Shaping a minibinder against a bacterial amidohydrolase-related protein

The target is a bacterial amidohydrolase-related domain-containing protein, and the sequence used here may be just one domain of it. Its binding site spans loops, short stretches of strand and several helices, mixing aromatic and methionine side chains with polar and charged groups.

Target sequence: MKTMGWLVLAVAAAVGAEPARAQPLPIFDAHIHYSQPDWDQLGPERVLAILKDANVRRALVSSTPDDGTLKLHEKAPTMIVPFLRPYRTQGDMASWPRDLGVAAYVEERLKRGIYKGIGEFHLGTADVEAPVVTRFAELAVQHGLFFEVHVDDVTVERLLTRYPRVRIIWAHAGMSASAATVGRLVDRFPNLWVELSLRSDVAPGGSLDGEWRALFLRHPDRFLVGTDTWVTSRWPSLPDGMREIQRWLAQLPRDVAEQIAHRNGERLFPAPSP

The starting design is a helical minibinder of 75 residues: SLEELVDELIKFFKDVGLDDAAEILEEYKNGKITKEELMRKIKRLARKSKGNRYFFIMYAYQALRFELLLERRRR

Predicted starting complex, target first:
């Protein structure tokens, strides 16, 4: 009686006394850049180690110039999902939609046969039908490529309407689009996925927002997480940013959290066959 | 850090030709305005902007806001 009582109390105390340690989820990070300013400060091995230490198993990478994506893909071809950013330099961000040299750059690089998408790119509503955008949409349909787009809600709706056969990842959920606006677009467009880097309003103060939570429960298969390493200082901050993402993922039902954390990205971009 | 991000944003804005946004960040870097004033000025500039200006300035605002959140978490 006393020996059994002590064993039961010791087992119960050990189980009840240990803090609940949520094992971090595997992550598909849908928003990574490794651009030219990073290369002198952070070698590819260091960058890949930062990702692995943050439990990132797969990473969607686009870079300015594209050579940064190639540097990582060559080192970790099963981990890296290469996207072709249409920027030869940072200056192309503002002018690319009407610059035929950018189209030539993209067409030449696509011959490598490795890319899963075109982007991340920035676009204003007036340029949705610009010649380079129309050409990219043709290439995306021809080669089965996604777009990853940094655009507002009006522009993403125009892209989805004009190019209905292109699958689109919407970076940052449009920077400032509300959960209600995101939900309306996701409801309407089955070819839209939403990436959530830099959206601190998903979990302000660390608590998952109720409207975002309701949206994730309604569409668990349409969201992706990302950390967005668009400047070099984002690399040392990545583990902290990932802890914030893991914190709000833990406030969702496990199946929903796993879909958003990694299964959605893995479904969209299956690992290559050996 | 916030200070590293501010330096990177100054370079970013100069590279894309948004010198007015770069000047606001330089005021902060030089101690002429507080963090709170920086955030107000950048947000106000974004609200007065259209097209690519709006996107680049609003992107910087969101990145700064997120970095401030991370700094709070480290304390």
């Amino acid at each position: 009686m006393k020996t059994m009582g002590w064993l039961v109390l010791a087992v119960a105390a050990a189980v009840g006394a240990e803090p609940a340690r949520a094992q971090p989820l595997p992550i598909f990070d849908a928003h990574i850049h490794y651009s030219q300013p990073d290369w002198d400060q952070l070698g590819p091995e260091r960058v890949l180690a930062i990702l692995k230490d943050a439990n990132v198993r797969r990473a969607l990478v686009s870079s300015t110039p594209d050579d940064g994506t190639l540097k990582l893909h060559e080192k970790a071809p099963t981990m890296i999902v290469p996207f072709l950013r249409p920027y030869r330099t940072q200056g192309d961000m503002a002018s690319w939609p009407r610059d035929l040299g950018v189209a030539a750059y993209v067409e030449e690089r696509l011959k490598r046969g490795i890319y899963k998408g075109i982007g991340e790119f920035h676009l204003g509503t007036a340029d949705v039908e610009a010649p380079v955008v129309t050409r990219f949409a043709e290439l995306a349909v021809q080669h089965g490529l996604f777009f990853e787009v940094h655009v507002d809600d009006v522009t993403v709706e125009r892209l989805l309407t004009r190019y209905p056969r292109v699958r689109i990842i919407w970076a940052h959920a449009g920077m400032s689009a509300s959960a209600a606006t995101v939900g309306r677009l996701v409801d309407r467009f089955p070819n839209l996925w939403v990436e959530l880097s830099l959206r601190s309003d998903v979990a302000p103060g660390g608590s998952l927002d109720g409207e975002w939570r309701a949206l994730f429960l309604r569409h668990p298969d349409r969201f992706l997480v990302g950390t967005d390493t668009w400047v070099t200082s984002r690399w040392p901050s990545l583990p902290d940013g990932m802890r914030e993402i893991q914190r709000w993922l833990a406030q969702l039902p496990r199946d929903v959290a796993e879909q958003i954390a990694h299964r959605n990205g893995e479904r969209l971009f299956p690992a290559p066959s050996p | 850090s916030l200070e590293e991000l501010v330096d990177e944003l100054i370079k970013f804005f100069k590279d894309v030709g948004l010198d007015d946004a770069a000047e606001i960040l330089e005021e902060y870097k030089n101690g002429k305005i507080t963090k709170e004033e920086l955030m107000r000025k950048i947000k106000r500039l974004a609200r007065k902007s259209k097209g690519n200006r709006y996107f680049f300035i609003m992107y910087a605002y969101q990145a700064l806001r997120f970095e401030l959140l991370l700094e709070r978490r480290r304390r």

All the structures and binding changes described here come from a computational model, and none has been measured.

The binder begins with two helices against the target. From helix 1, Glu8 meets the target's Val231 and Ser233, while Leu9 and Phe12 lie against its Trp230. Helix 4 supplies a longer strip of contacts, running from Phe55 through Tyr59 and Phe66 to Arg74. Each mutant is made from, and compared with, the best design so far, called the current lead.

F55Y leaves predicted binding essentially unchanged. In helix 4, the binder's Phe55 rests against target Val151 and Asp152. Tyrosine adds a hydrogen bond to Asp152 but gives up Val151, so a polar gain may be offsetting a nonpolar loss. The starting design remains the current lead.

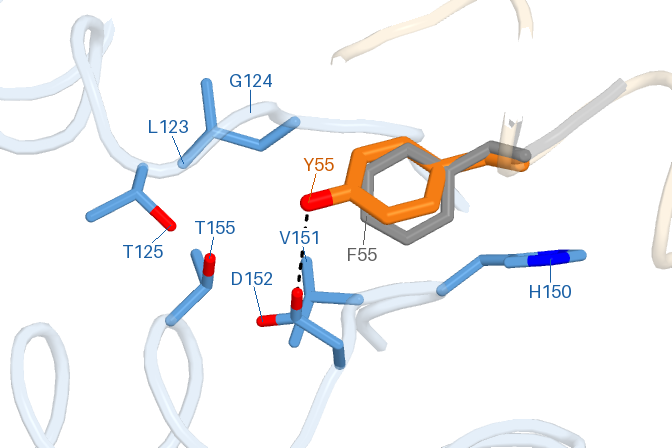
F55Y near target Val151 and Asp152, with the old side chain in gray, the new one in orange and target residues in blue. Each close-up shows one of several predicted models, with close polar atoms joined by dashes; the description keeps to bonds found in a majority of the models.

F66D also makes little difference to predicted affinity. Farther along helix 4, Phe66 touches target Leu198, Arg234 and Gly241. Aspartate exchanges these contacts for a salt bridge with Arg234, and some packing elsewhere on the helix is lost. The charge pair may compensate for the missing ring, but the replacement is not kept.

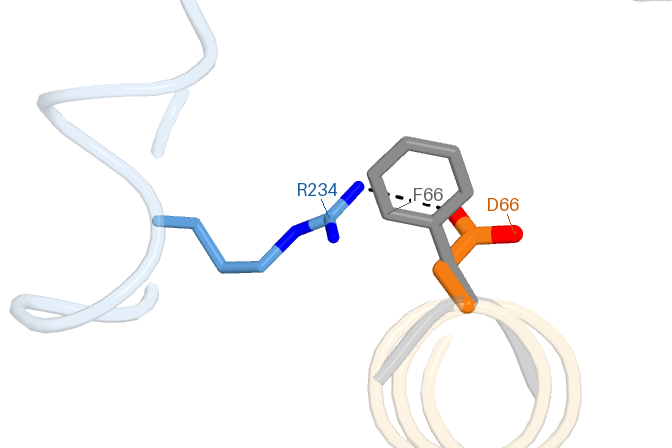
F66D beside target Arg234, with the old binder laid onto the new pose.

E8M is predicted to weaken binding. The binder's Glu8 hydrogen-bonds to both the backbone and the side chain of target Ser233. Methionine has no carboxylate to accept such bonds, which is a plausible cause, although the model cannot place this mutant reliably enough to tell what it touches instead.

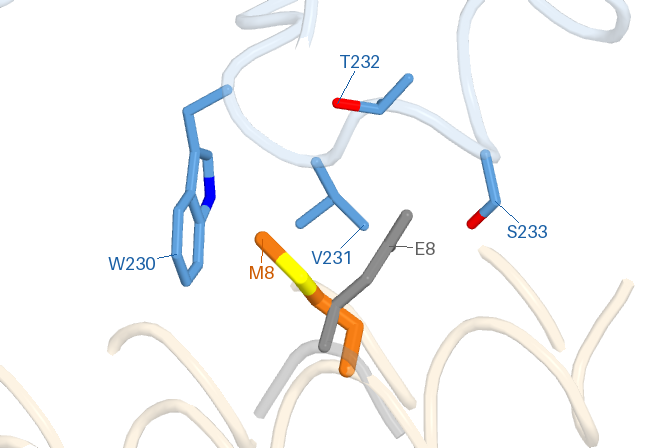
E8M with target Trp230, Val231, Thr232 and Ser233.

With F55H, predicted binding stays about level. Histidine keeps the phenylalanine's contacts with target Val151 and Asp152, reaches His150 and hydrogen-bonds to the Asp152 backbone. The binder's Tyr54 also gains a bond to target Ser176. Added contacts need not bring a net benefit, perhaps because polar groups must shed water to make them.

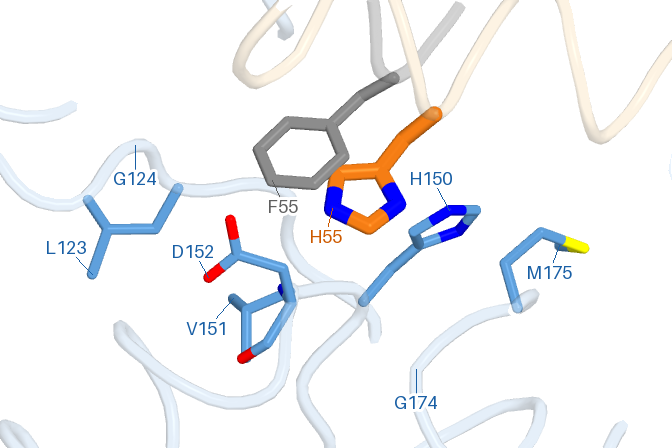
F55H near target His150, Val151 and Asp152.

E8D improves predicted binding and becomes the current lead. Aspartate preserves the hydrogen bonds to target Ser233 and the contact with Val231, using a side chain one carbon shorter. It may therefore lose less freedom of movement on binding. Helix 4 changes too: Met58 meets target Met175 and Arg65 bonds to target Ser200, while Phe66 leaves target Leu198.

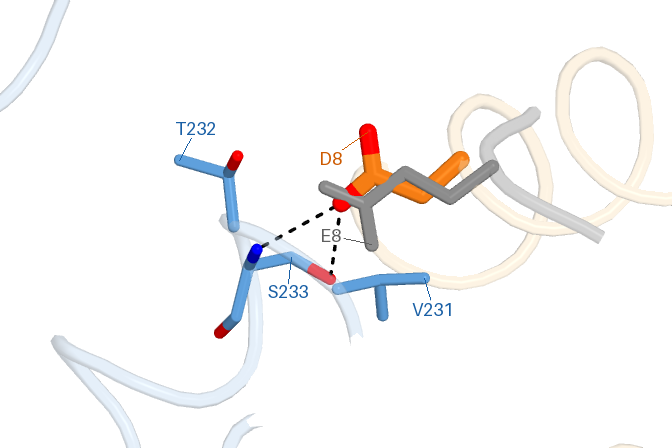
E8D beside target Val231, Thr232 and Ser233.

F55L produces a large increase in predicted affinity. In the current lead, Phe55 touches only target Val151, whereas leucine nestles among His122, Leu123, His150 and Val151. A compact, branched, nonpolar side chain appears to fit here better than the flat rings of phenylalanine, tyrosine or histidine. The rest of helix 4 may settle as a result, since Gln62 now bonds to the backbone of target Met175, and Phe66 and Leu70 reach target Leu198 and Gly241, respectively. The current lead becomes E8D/F55L.

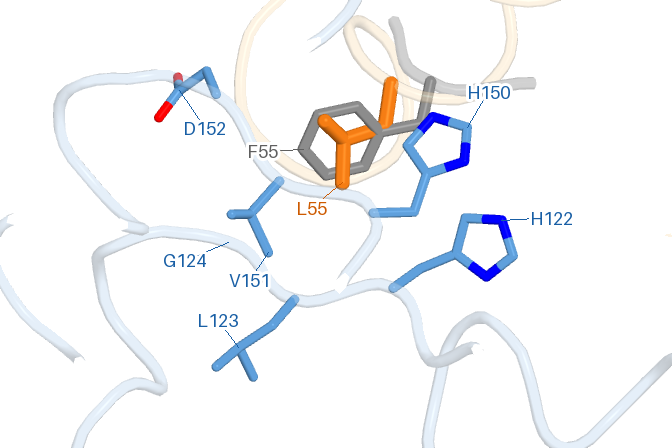
F55L among target His122, Leu123, His150 and Val151.

R65Y makes the design much less likely to bind, by the model, and is discarded. Arg65, on helix 4, only grazes target Ser200. Tyrosine sits more fully against it, but binder Phe12 loses target Gln90 and binder Leu70 loses target Gly241. A rigid ring may nudge the binder out of position, though these contacts hardly explain so large a drop.

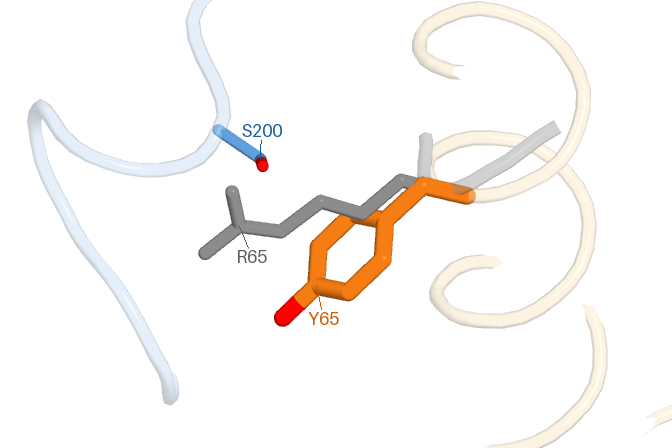
R65Y next to target Ser200.

K14E has no appreciable effect on predicted binding. Neither lysine nor glutamate at this helix 1 position makes a lasting contact with the target, which probably explains why even a charge reversal is tolerated. The current lead keeps Lys14.

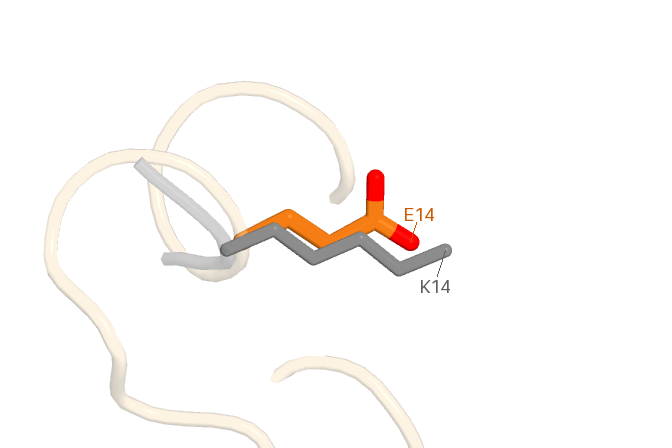
K14E, with no target residue close enough to be drawn.

Q62F leaves predicted affinity about where it was. The binder's Gln62, in the middle of the helix 4 strip, hydrogen-bonds to the backbone of target Met175. Phenylalanine cannot make that bond and instead lies across Met175, Ser176 and Arg199. Broader packing seems an even trade for the polar contact, and glutamine stays.

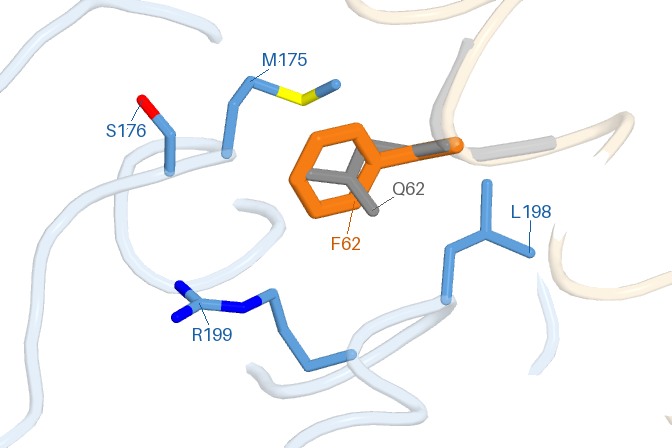
Q62F with target Met175, Ser176 and Arg199.

E67S sharply reduces predicted binding. From helix 4, Glu67 forms a salt bridge with target Arg234 and a hydrogen bond with target Ser237. Serine is short and uncharged, and holds on to neither. With no other contacts changing, the loss of these polar links is the likely cause, and Glu67 is retained.

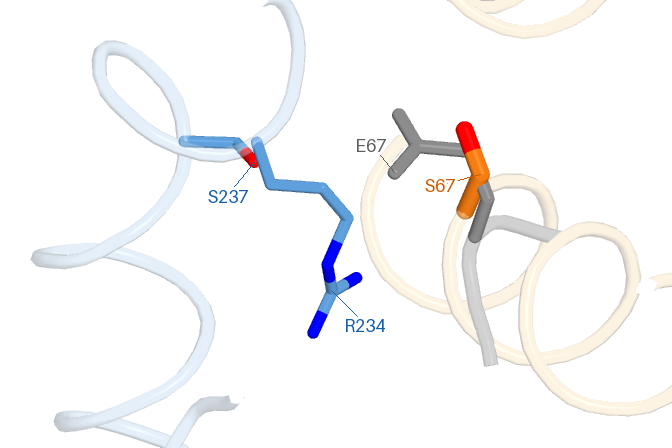
E67S near target Arg234 and Ser237.

Predicted affinity decreases with D8L. Leucine still touches target Val231 but cannot make the aspartate's hydrogen bonds to Ser233. The binder's Glu4 picks up a bond to that serine, evidently without making up the difference, while its Phe12 loses target Trp230 and its Glu67 loses target Ser237. Together with E8M, this suggests that position 8 needs a good hydrogen-bond acceptor more than nonpolar bulk.

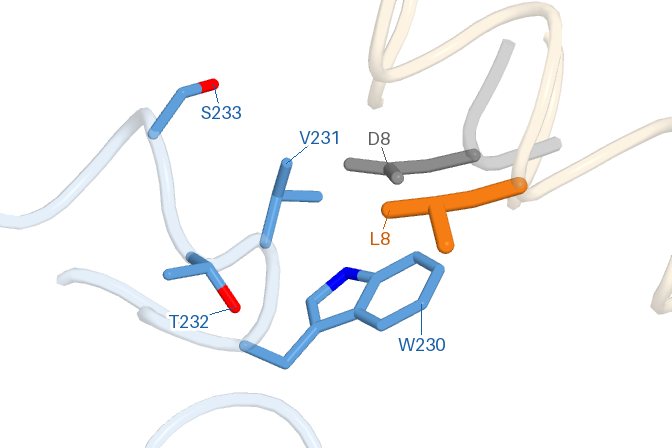
D8L beside target Trp230, Val231 and Ser233.

Y59H is predicted to strengthen binding. The binder's Tyr59 projects from helix 4 among target His150, His172, Leu198, Asp228 and Trp230, hydrogen-bonding to Asp228. Histidine keeps a bond to Asp228 and adds one to Trp230, while lying against His150, Met175 and Trp230. Its smaller ring, with nitrogens able to donate and accept hydrogen bonds, may better match this partly polar pocket. Binder Asn52 also gains contact with target Ala94. The current lead is now E8D/F55L/Y59H.

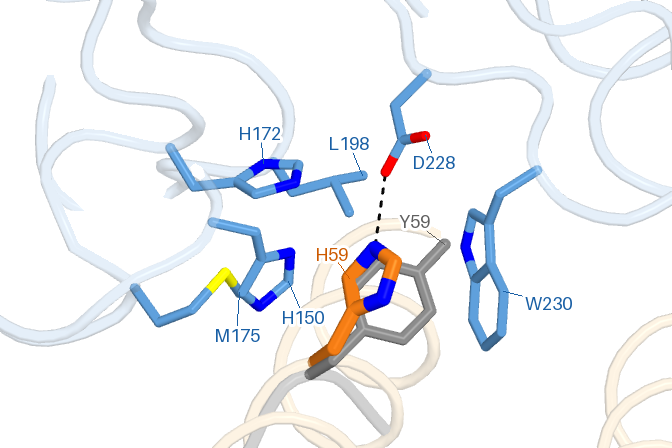
Y59H among target His150, Met175, Asp228 and Trp230.

After A63T, the design is about as likely to bind as before, by the model. Ala63, one helical turn from His59, makes only glancing contact with target Leu198 and Trp230. Threonine meets Trp230 more closely and hydrogen-bonds to it, but the cost of burying a hydroxyl may cancel the gain. Alanine stays.

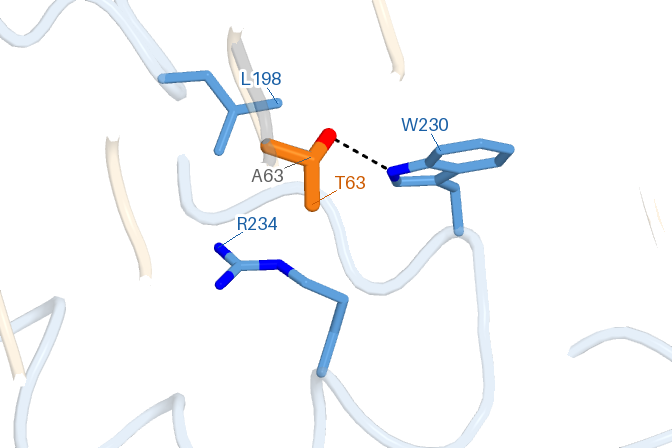
A63T with target Leu198, Trp230 and Arg234.

Q62Y is neutral for predicted binding and is not carried forward. Tyrosine remains against target Met175 but loses the glutamine's bond to its backbone, while binder Arg65 gains polar links to target Ser200 and Asp201. As with Q62F, the position seems to have room for a ring without rewarding it.

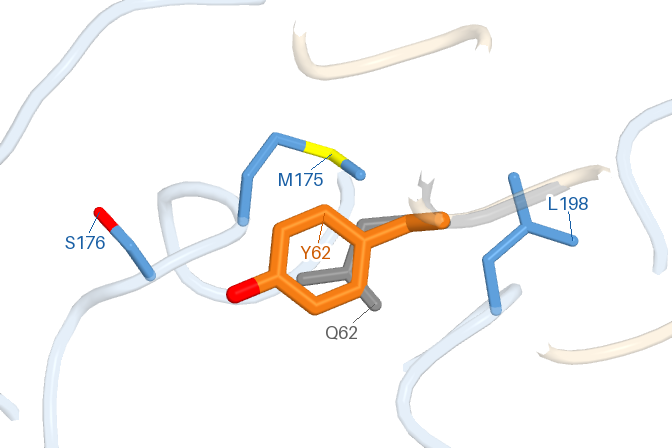
Q62Y near target Met175, Ser176 and Leu198.

R65K brings no clear change in predicted affinity, so arginine stays. Lysine rests against target Ser200, which arginine only brushes. Tyrosine touches the same serine yet fares far worse, suggesting that flexibility or positive charge matters more here than the contact itself.

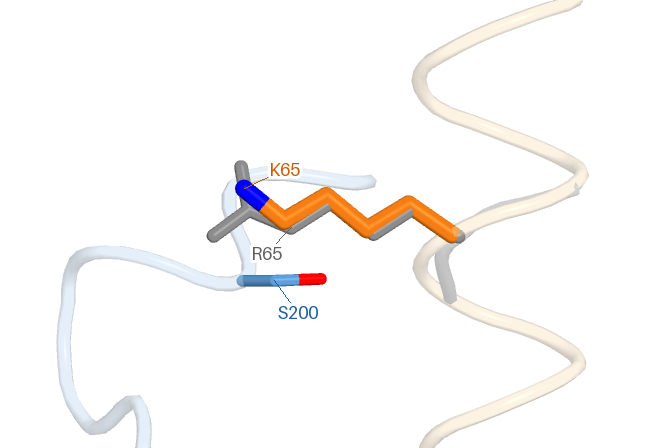
R65K next to target Ser200.

With M58E, predicted binding is effectively unchanged, and the current lead stands. Both side chains lie against target Met175 from this helix 4 position. Glutamate's methylene groups may supply the contact while its charged tip remains in water.

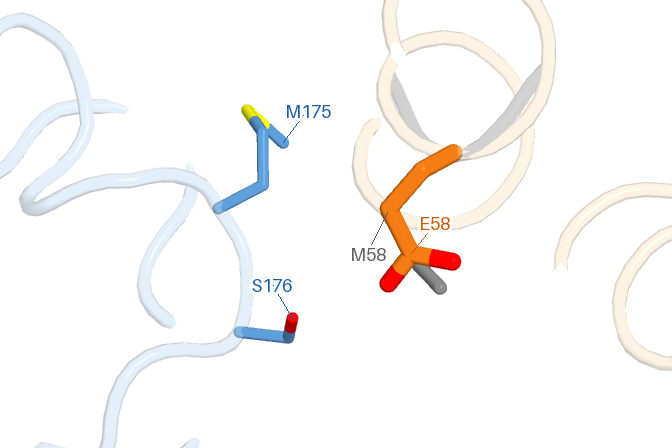
M58E beside target Met175 and Ser176.

The best design overall is E8D/F55L/Y59H. Its predicted binding is greatly improved over the start, and the model is confident in its interface.

Final sequence: SLEELVDDLIKFFKDVGLDDAAEILEEYKNGKITKEELMRKIKRLARKSKGNRYLFIMHAYQALRFELLLERRRR

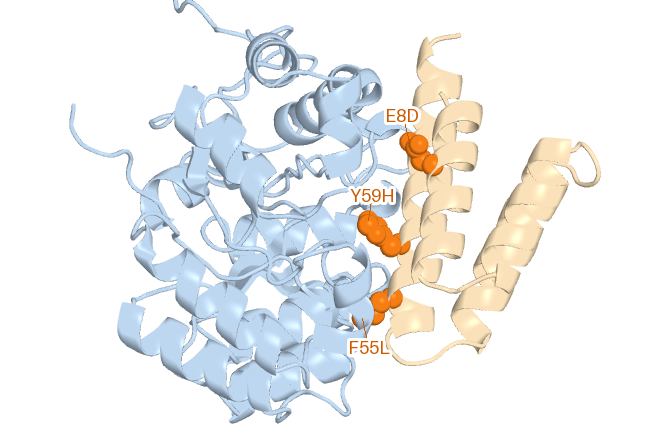
The whole final complex, with the target in pale blue, the binder in pale orange and the side chains changed by E8D/F55L/Y59H as orange spheres.

The predictions favor a binder with compact, well-matched side chains at three positions. Position 8 does best with aspartate, accepting hydrogen bonds from target Ser233. Position 55 prefers leucine to the rings tried, fitting against target His122, His150 and Val151. Position 59 prefers histidine to tyrosine, bonding to target Asp228 and Trp230. Glutamate at position 67, facing target Arg234 and Ser237, is also worth preserving.

Around these, the binder's Leu9, Phe12 and Phe56 cover a surface that includes target Met93 and Trp230, and its Arg73 and Arg74 pair with target Glu244 and Asp240, although no mutant tests their importance. Binder positions 14, 58, 62, 63 and 66 tolerate the replacements tried without benefiting from them. The model disfavors a nonpolar side chain at position 8, and strongly disfavors both shortening Glu67 to serine and putting tyrosine at position 65, where a flexible, positively charged arginine or lysine serves better.